# Fitting a minibinder to a pRiA4b ORF-3 family protein

How can a small protein grip a surface where greasy and charged side chains lie together? The site on our target, a plasmid pRiA4b ORF-3 family protein, mixes aromatic rings and aliphatic groups with histidines and several acids, many on loops. A binder must cover the nonpolar parts while leaving the polar groups with acceptable partners.

Target sequence: MSRSPAWVARARNTASTSTSRPSTCASLECKLGDCSVTTGIRTLRVALHQKRTVYRIIEIESASSLHDLAEAIMASFDFDFEHPFGFYSSDKPDKMRQQQPMYELFADTGQKTDAKSVQNTKVADVFAKAGHAMTLLYDYDAKWLFHVEMTGAGAKAAGKRYPRMAGSKGDAPDQYPDDFDI

Starting binder, 73 residues: QSFKITLENIEKYIKYLGDEKAVENFLNGEVEKIEERVLSELLFLLYQAKRQGYSKEEFLKMLKEALEKVKKQ

Predicted complex (target, then binder):
């Protein structure tokens, strides 16, 4: 199955730009959406699938990749970022590859897959409006599952760096609960 | 918390995987001989290397060098 041409057409977006007066952004580029992508953030509530009362609130630029999002999620739970991952429409590990859309790092390694790239997919392309949700599977051996739900969007705040953890509830679980050290 | 591709970190990851033969098979392009769990982790390293600006060829060279160092231990 080939990749959808639509995601290729959206990949023309460039590096983020600062929020400035309209005269500093060429009117054509603004009408094509480049300025809105670089000025916006998405607010995501990320909860442990099996214990939804343990969660983090993450603010991330709309133009950030799903890779950047996965890294920010792991950091917010104090996990190392040393394992493969994917974003899925299903929350069942044994059925995750049966439901589109899905985004896997394996799409970025040259392997044949029906999944889309995590490196070339923007957060805004997936989390387009409040209520949109995906399941992050992190570490295909340990099978950590996170419910990732968009709760809002907004402008970047002056003086803040993104991605950032804007809220936190509950203690992070032990990433390696067994007796070996890594 | 970001995994940085360096010779030292690849050495540690090979030890974590605990399967030097699988790494040899990966270097030789014989991915069908590698257990799916281990292959997934090796593909993670390649993914991170490509994201960090390394070509596949550069990564495989680093992986080979790291494997040789692990074998000498």
């Amino acid at each position: 199955m080939s990749r959808s041409p639509a995601w290729v057409a959206r990949a023309r977006n460039t590096a983020s730009t600062s929020t400035s007066r309209p005269s500093t952004c060429a009117s054509l580029e603004c009408k094509l959406g480049d300025c809105s992508v670089t000025t916006g953030i998405r607010t995501l509530r990320v909860a442990l699938h099996q214990k939804r009362t343990v969660y983090r609130i993450i603010e991330i630029e709309s133009a950030s990749s799903l890779h950047d999002l996965a890294e920010a999620i792991m950091a917010s739970f104090d996990f190392d970022f040393e394992h493969p991952f994917g974003f899925y429409s299903s929350d069942k590990p044994d059925k995750m590859r049966q439901q589109q859309p899905m985004y896997e790092l394996f799409a970025d390694t040259g392997q044949k897959t029906d999944a889309k790239s995590v490196q070339n997919t923007k957060v805004a392309d997936v989390f387009a409006k409040a209520g949109h949700a995906m399941t992050l599977l992190y570490d295909y051996d340990a099978k950590w599952l996170f419910h990732v739900e968009m709760t809002g969007a907004g402008a970047k705040a002056a003086g803040k760096r993104y991605p950032r953890m804007a809220g936190s509830k509950g203690d992070a679980p032990d990433q390696y609960p067994d007796d070996f050290d890594i | 918390q970001s995994f940085k591709i360096t010779l030292e970190n690849i050495e540690k990851y090979i030890k974590y995987l605990g399967d030097e033969k699988a790494v040899e098979n990966f270097l030789n392009g014989e991915v069908e001989k590698i257990e799916e769990r281990v292959l997934s982790e090796l593909l993670f390293l390649l993914y991170q290397a490509k994201r960090q600006g390394y070509s596949k060829e550069e990564f495989l060279k680093m992986l080979k060098e790291a494997l040789e160092k692990v074998k000498k231990q």

The structures here, and the binding outcomes drawn from them, are computed rather than measured.

The binder presents mainly helix 3, with further contacts from helix 1 and its N-terminal loop. Each round mutates the working design, meaning the best one so far.

## Round 1: Y16I/Q48M

Y16, in binder helix 1, packs against target H83, while Q48 in helix 3 grazes target H67 and F81. If Y16I/Q48M is engineered into this binder, the target is predicted to find it a far tighter partner.

I16 makes no consistent target contact, and M48 only brushes H67, so the contacts do not explain the gain. Neither mutation can take the credit alone, and both enter the working design.

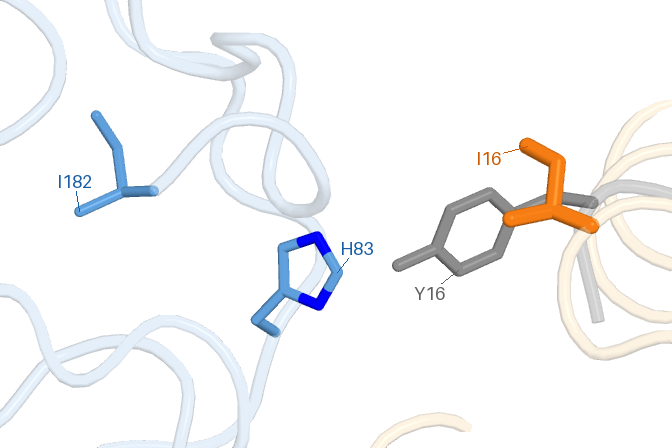
Y16I near target H83 and I182, with the old side chain in gray, the new one in orange and target residues in blue. These views use one predicted model apiece and draw its polar contacts as dashes; the text counts only contacts that most of the models share.

## Round 2: L39Y

L39, in binder helix 3, has no lasting contact with the target. With L39Y, the binder is predicted to rank above the working design.

Y39 forms a hydrogen bond to target Q111. Tyrosine probably helps because it reaches farther than leucine and ends in a hydroxyl that can pair with an amide. L39Y is carried forward.

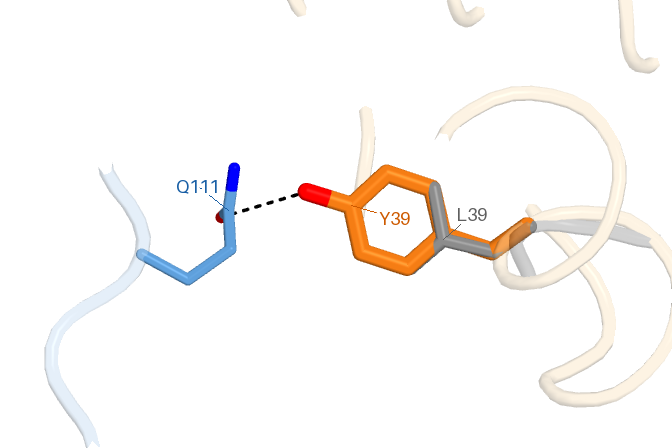
L39Y and target Q111, with the old binder laid onto the new pose.

## Round 3: E41Y

Binder E41, in helix 3, hydrogen-bonds to target H83 and packs against H83 and P84, but lies near the like charge of target D139. It is E41Y that is being evaluated, and the result is a far looser predicted binder than the working design.

Y41 keeps the hydrogen bond and the packing while removing the apparent repulsion, so these contacts cannot account for the loss. Perhaps the ring is too bulky, or the carboxylate suits the histidine better. E41 stays.

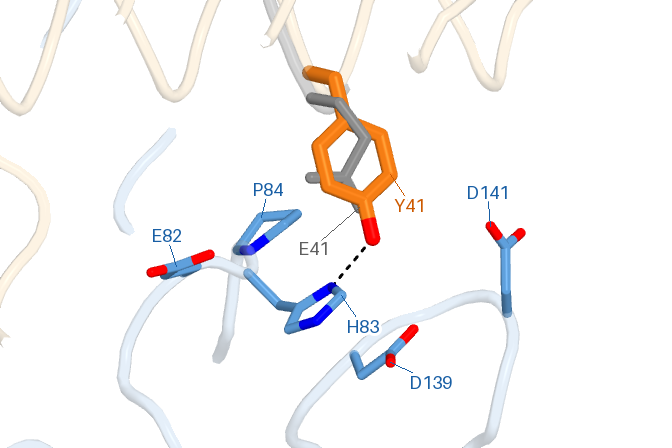
E41Y among target E82, H83, P84, D139 and D141.

## Round 4: S2Y/F3M

In the binder's N-terminal loop, S2 hydrogen-bonds to target E71 and F3 rests against target E82. The S2Y/F3M variant shows much poorer predicted binding.

It has no reliable placement on the target, so we cannot read new contacts. Replacing a small hydrogen-bond donor with a large ring may be costly, as may losing the phenylalanine, but the two effects are not separated. Both mutations are dropped.

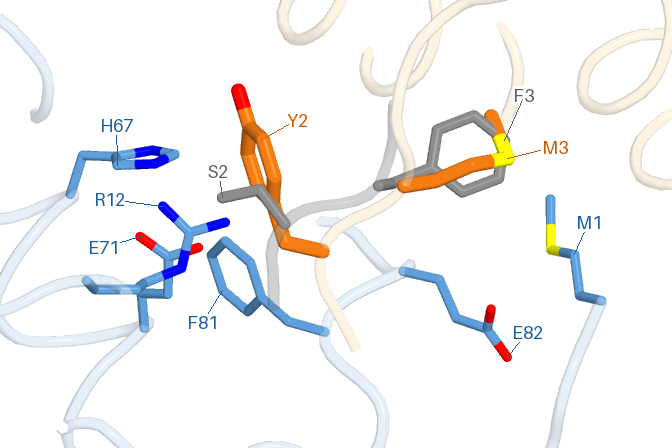
S2Y/F3M near target H67, E71, F81 and E82, with the variant laid onto the earlier design's pose.

## Round 5: Q1M/R51K

Binder Q1 only skims target A6, E71 and F81. R51, in helix 3, hydrogen-bonds to target H67 and Q119 and also packs against H67. The model says Q1M/R51K greatly weakens the interface.

The variant's binding geometry is uncertain. Lysine keeps the charge but lacks arginine's flat guanidinium group, which can bridge several partners. That makes R51K a plausible cause, although Q1M may contribute. Neither is kept.

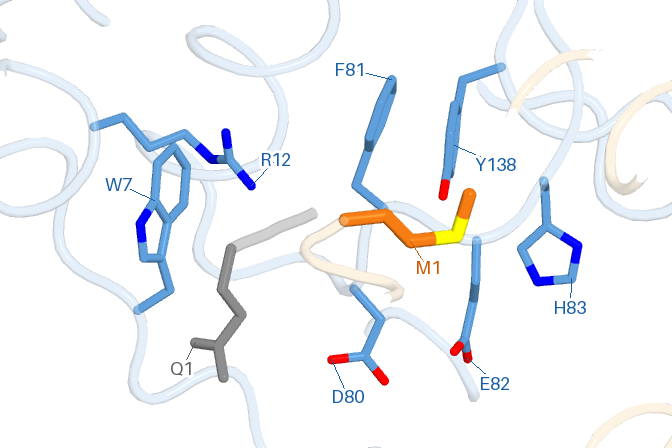
Q1M near target W7, R12, F81 and E82, with the variant laid onto the earlier design's pose.

## Round 6: F44K

F44, in binder helix 3, lies against target E82, H83, P84 and L105. If F44K is introduced, the target is expected to find the binder a far looser partner.

No dependable arrangement of the complex emerges. Lysine might seem a match for target E82, but this position probably needs a broad nonpolar face, and burying a charge is expensive. The working design retains F44.

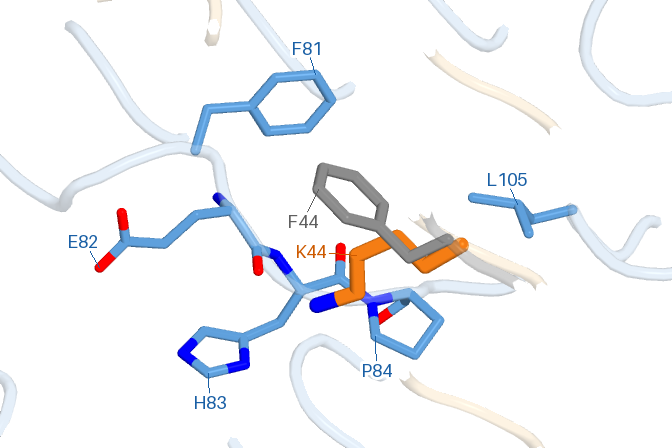
F44K among target F81, E82, H83, P84 and L105, with the variant laid onto the earlier design's pose.

## Round 7: Y13V

Y13, in binder helix 1, hydrogen-bonds to the backbone of target E82. With Y13V, the binder likely ranks alongside the working design in predicted binding.

V13 loses that bond and has no persistent target contact. The tyrosine's bond therefore seems to add little, perhaps because water serves the backbone about as well. With no gain, Y13V is not adopted.

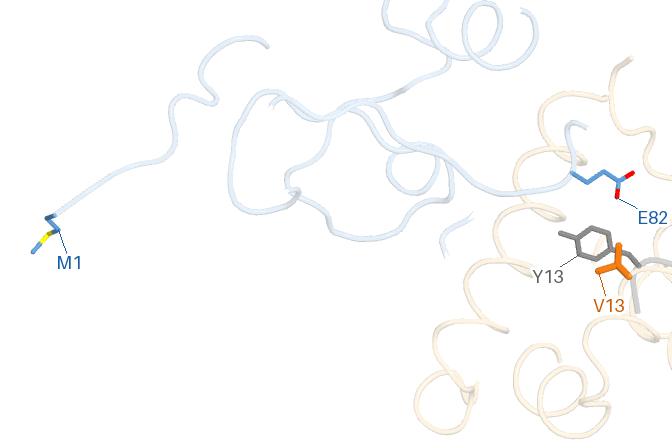
Y13V near target M1 and E82.

## Round 8: Q1W

Q1, at the binder's N-terminus, makes only glancing contact with target A6, E71 and F81. Evaluating Q1W gives a looser predicted binder than the working design.

W1 merely brushes target E71. The large ring apparently finds no pocket to fill, though such faint contacts do not really explain the loss. Q1 remains.

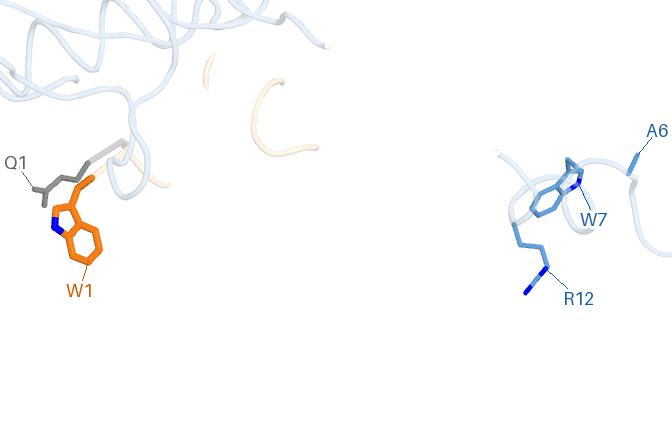
Q1W near target A6, W7 and R12.

## Round 9: Y13K

Binder Y13 still makes its hydrogen bond to the backbone of target E82. The Y13K variant shows better predicted binding.

K13 bonds to the same backbone. Since valine gives up that bond at no evident cost, the advantage may come from lysine's positive charge, which strengthens the donor and complements an acidic neighborhood. Y13K joins the working design.

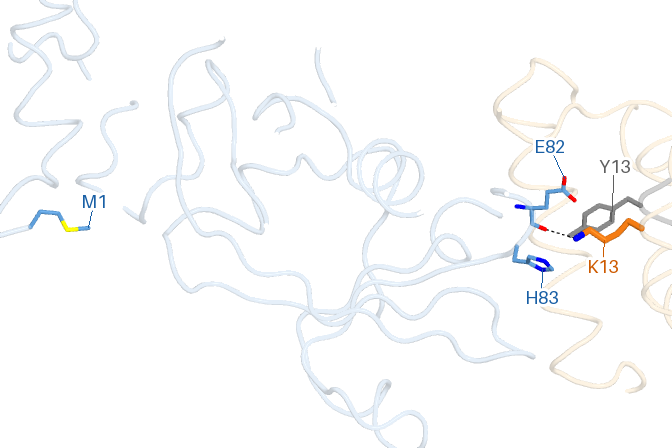
Y13K near target M1, E82 and H83.

## Round 10: S40T

S40, in binder helix 3, sits against target F106 and Y140. The model says S40T leaves the interface about as strong as before.

T40 keeps contact with F106 but not Y140, and binder E41 no longer packs against target P84. The extra methyl group seems to be accommodated by a small rearrangement that brings no net benefit. We keep S40.

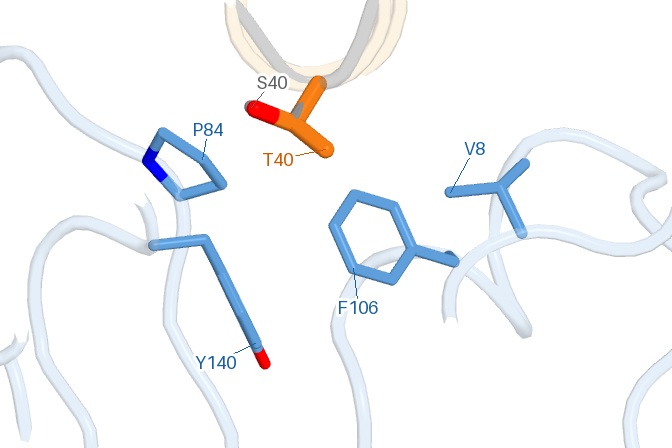
S40T among target P84, F106 and Y140, with the old binder laid onto the new pose.

## Round 11: K13E/M48A

Binder K13 hydrogen-bonds to the backbone of target E82, and binder M48 lightly touches target H67. If K13E/M48A is built in, the target is predicted to find the binder a far looser partner.

The variant cannot be positioned with confidence. Glutamate cannot donate lysine's hydrogen bond and would bring negative charge toward target E82, while alanine removes bulk that may support nearby side chains. Either could be responsible, and both are discarded.

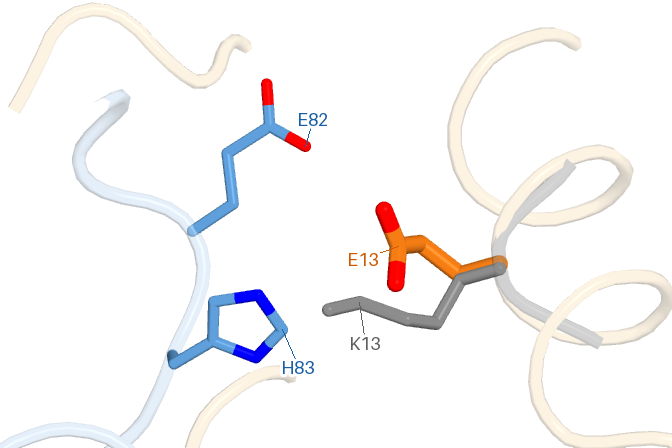
K13E near target E82 and H83, with the variant laid onto the earlier design's pose.

## Round 12: R37D

R37, in binder helix 3, packs against target D141 and forms a salt bridge with it. With R37D, the binder is expected to rank below the working design.

D37 still touches D141, but now two carboxylates lie close together. The loss could reflect that repulsion, the missing salt bridge or the shorter side chain. R37 stays.

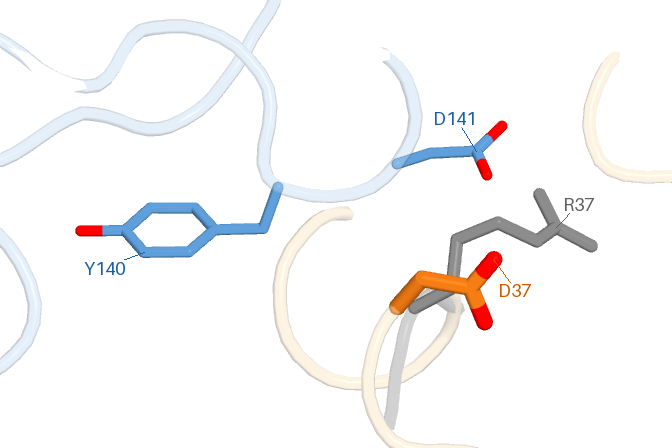
R37D beside target Y140 and D141, with the old binder laid onto the new pose.

## Round 13: E36R/L43F

In binder helix 3, E36 forms a salt bridge with target R97, and L43 nestles against target F106 and Q111. Evaluating E36R/L43F gives a far looser predicted binder than the working design.

The modelled pose is too uncertain to supply contacts. Binder R36 would face another positive charge, and binder F43 could crowd a space that fits leucine, but we cannot apportion the damage. Neither is carried forward.

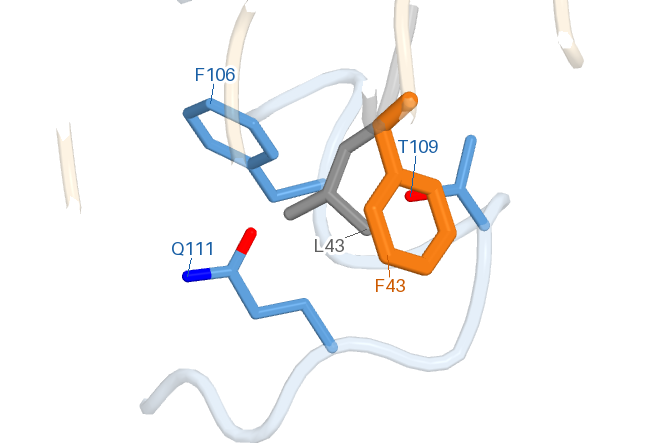
L43F beside target F106, T109 and Q111.

## Round 14: E36L

Binder E36 pairs with target R97 through its salt bridge. The E36L variant shows essentially unchanged predicted binding.

L36 makes no regular contact with the target, while binder L46 gains packing against target T109. The salt bridge appears dispensable, or the new packing compensates for it. Its loss alone is thus unlikely to explain round 13. The working design keeps E36.

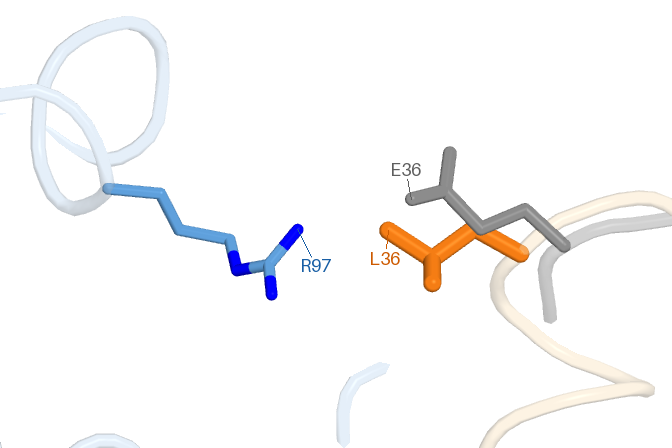
E36L and target R97.

## Round 15: R37M

Binder R37 lies against target D141 and salt-bridges to it. The model says R37M leaves the strength of the interface about the same.

M37 packs against target Y140 and D141, apparently trading the ion pair for nonpolar contact. This suggests that aspartate fares worse in round 12 because of its negative charge or short reach, since a positive charge is not required. R37M is not adopted.

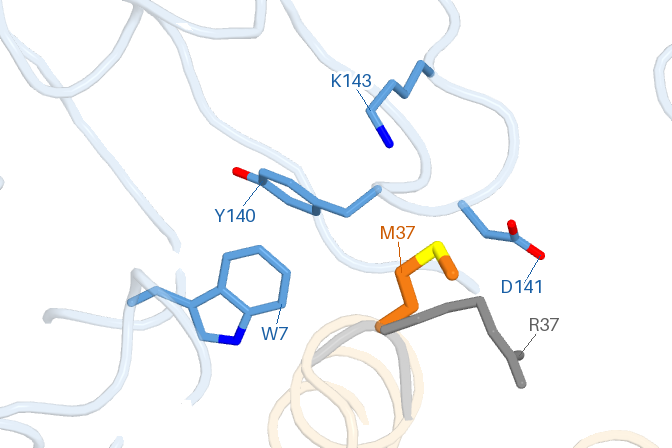
R37M near target Y140, D141 and K143, with the old binder laid onto the new pose.

## What this target wants

The best design overall emerges from round 9 and carries Y13K/Y16I/L39Y/Q48M. It is predicted to bind far better than the starting binder, with a confidently modelled interface.

Final sequence: QSFKITLENIEKKIKILGDEKAVENFLNGEVEKIEERVYSELLFLLYMAKRQGYSKEEFLKMLKEALEKVKKQ

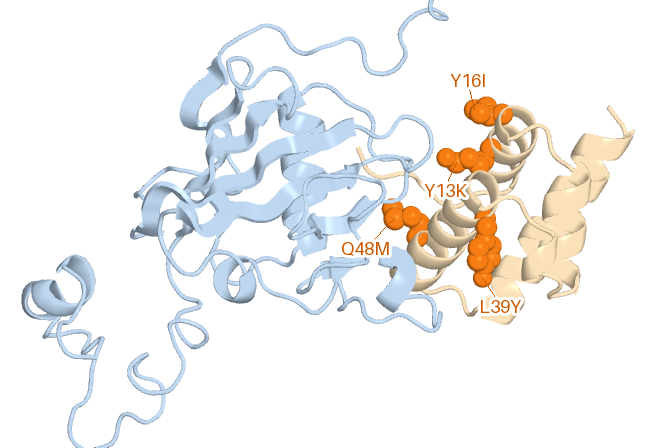
The whole final complex, with the target in pale blue, the binder in pale orange and side chains that differ from the start as orange spheres.

The predictions favor an interface carried by binder helix 3. Its F44 supplies a nonpolar ring against target E82 through P84 and L105, and its E41 suits target H83 much better than tyrosine does. Binder Y47 hydrogen-bonds to target H67 and packs broadly around it, although it is never mutated here. Binder S2, F3, L43 and R51 are prudent to keep, with the caution that each is changed only in a pair.

Around this core, the predictions favor a tyrosine at binder position 39 to reach target Q111 and a lysine at 13 for the backbone of target E82. They also favor I16 and M48 together, for reasons the contacts leave open. There is latitude at binder position 36 (glutamate or leucine), 37 (arginine or methionine) and 40 (serine or threonine).

They disfavor lysine at binder position 44, tyrosine at 41, tryptophan at 1 and aspartate at 37. Reversing the charge at 13 or 36 is also suspect, though neither reversal is isolated. In these models, the two salt bridges can each be traded for a nonpolar side chain, while the residues facing target H83 and P84 tolerate neither substitution tried at 41 and 44.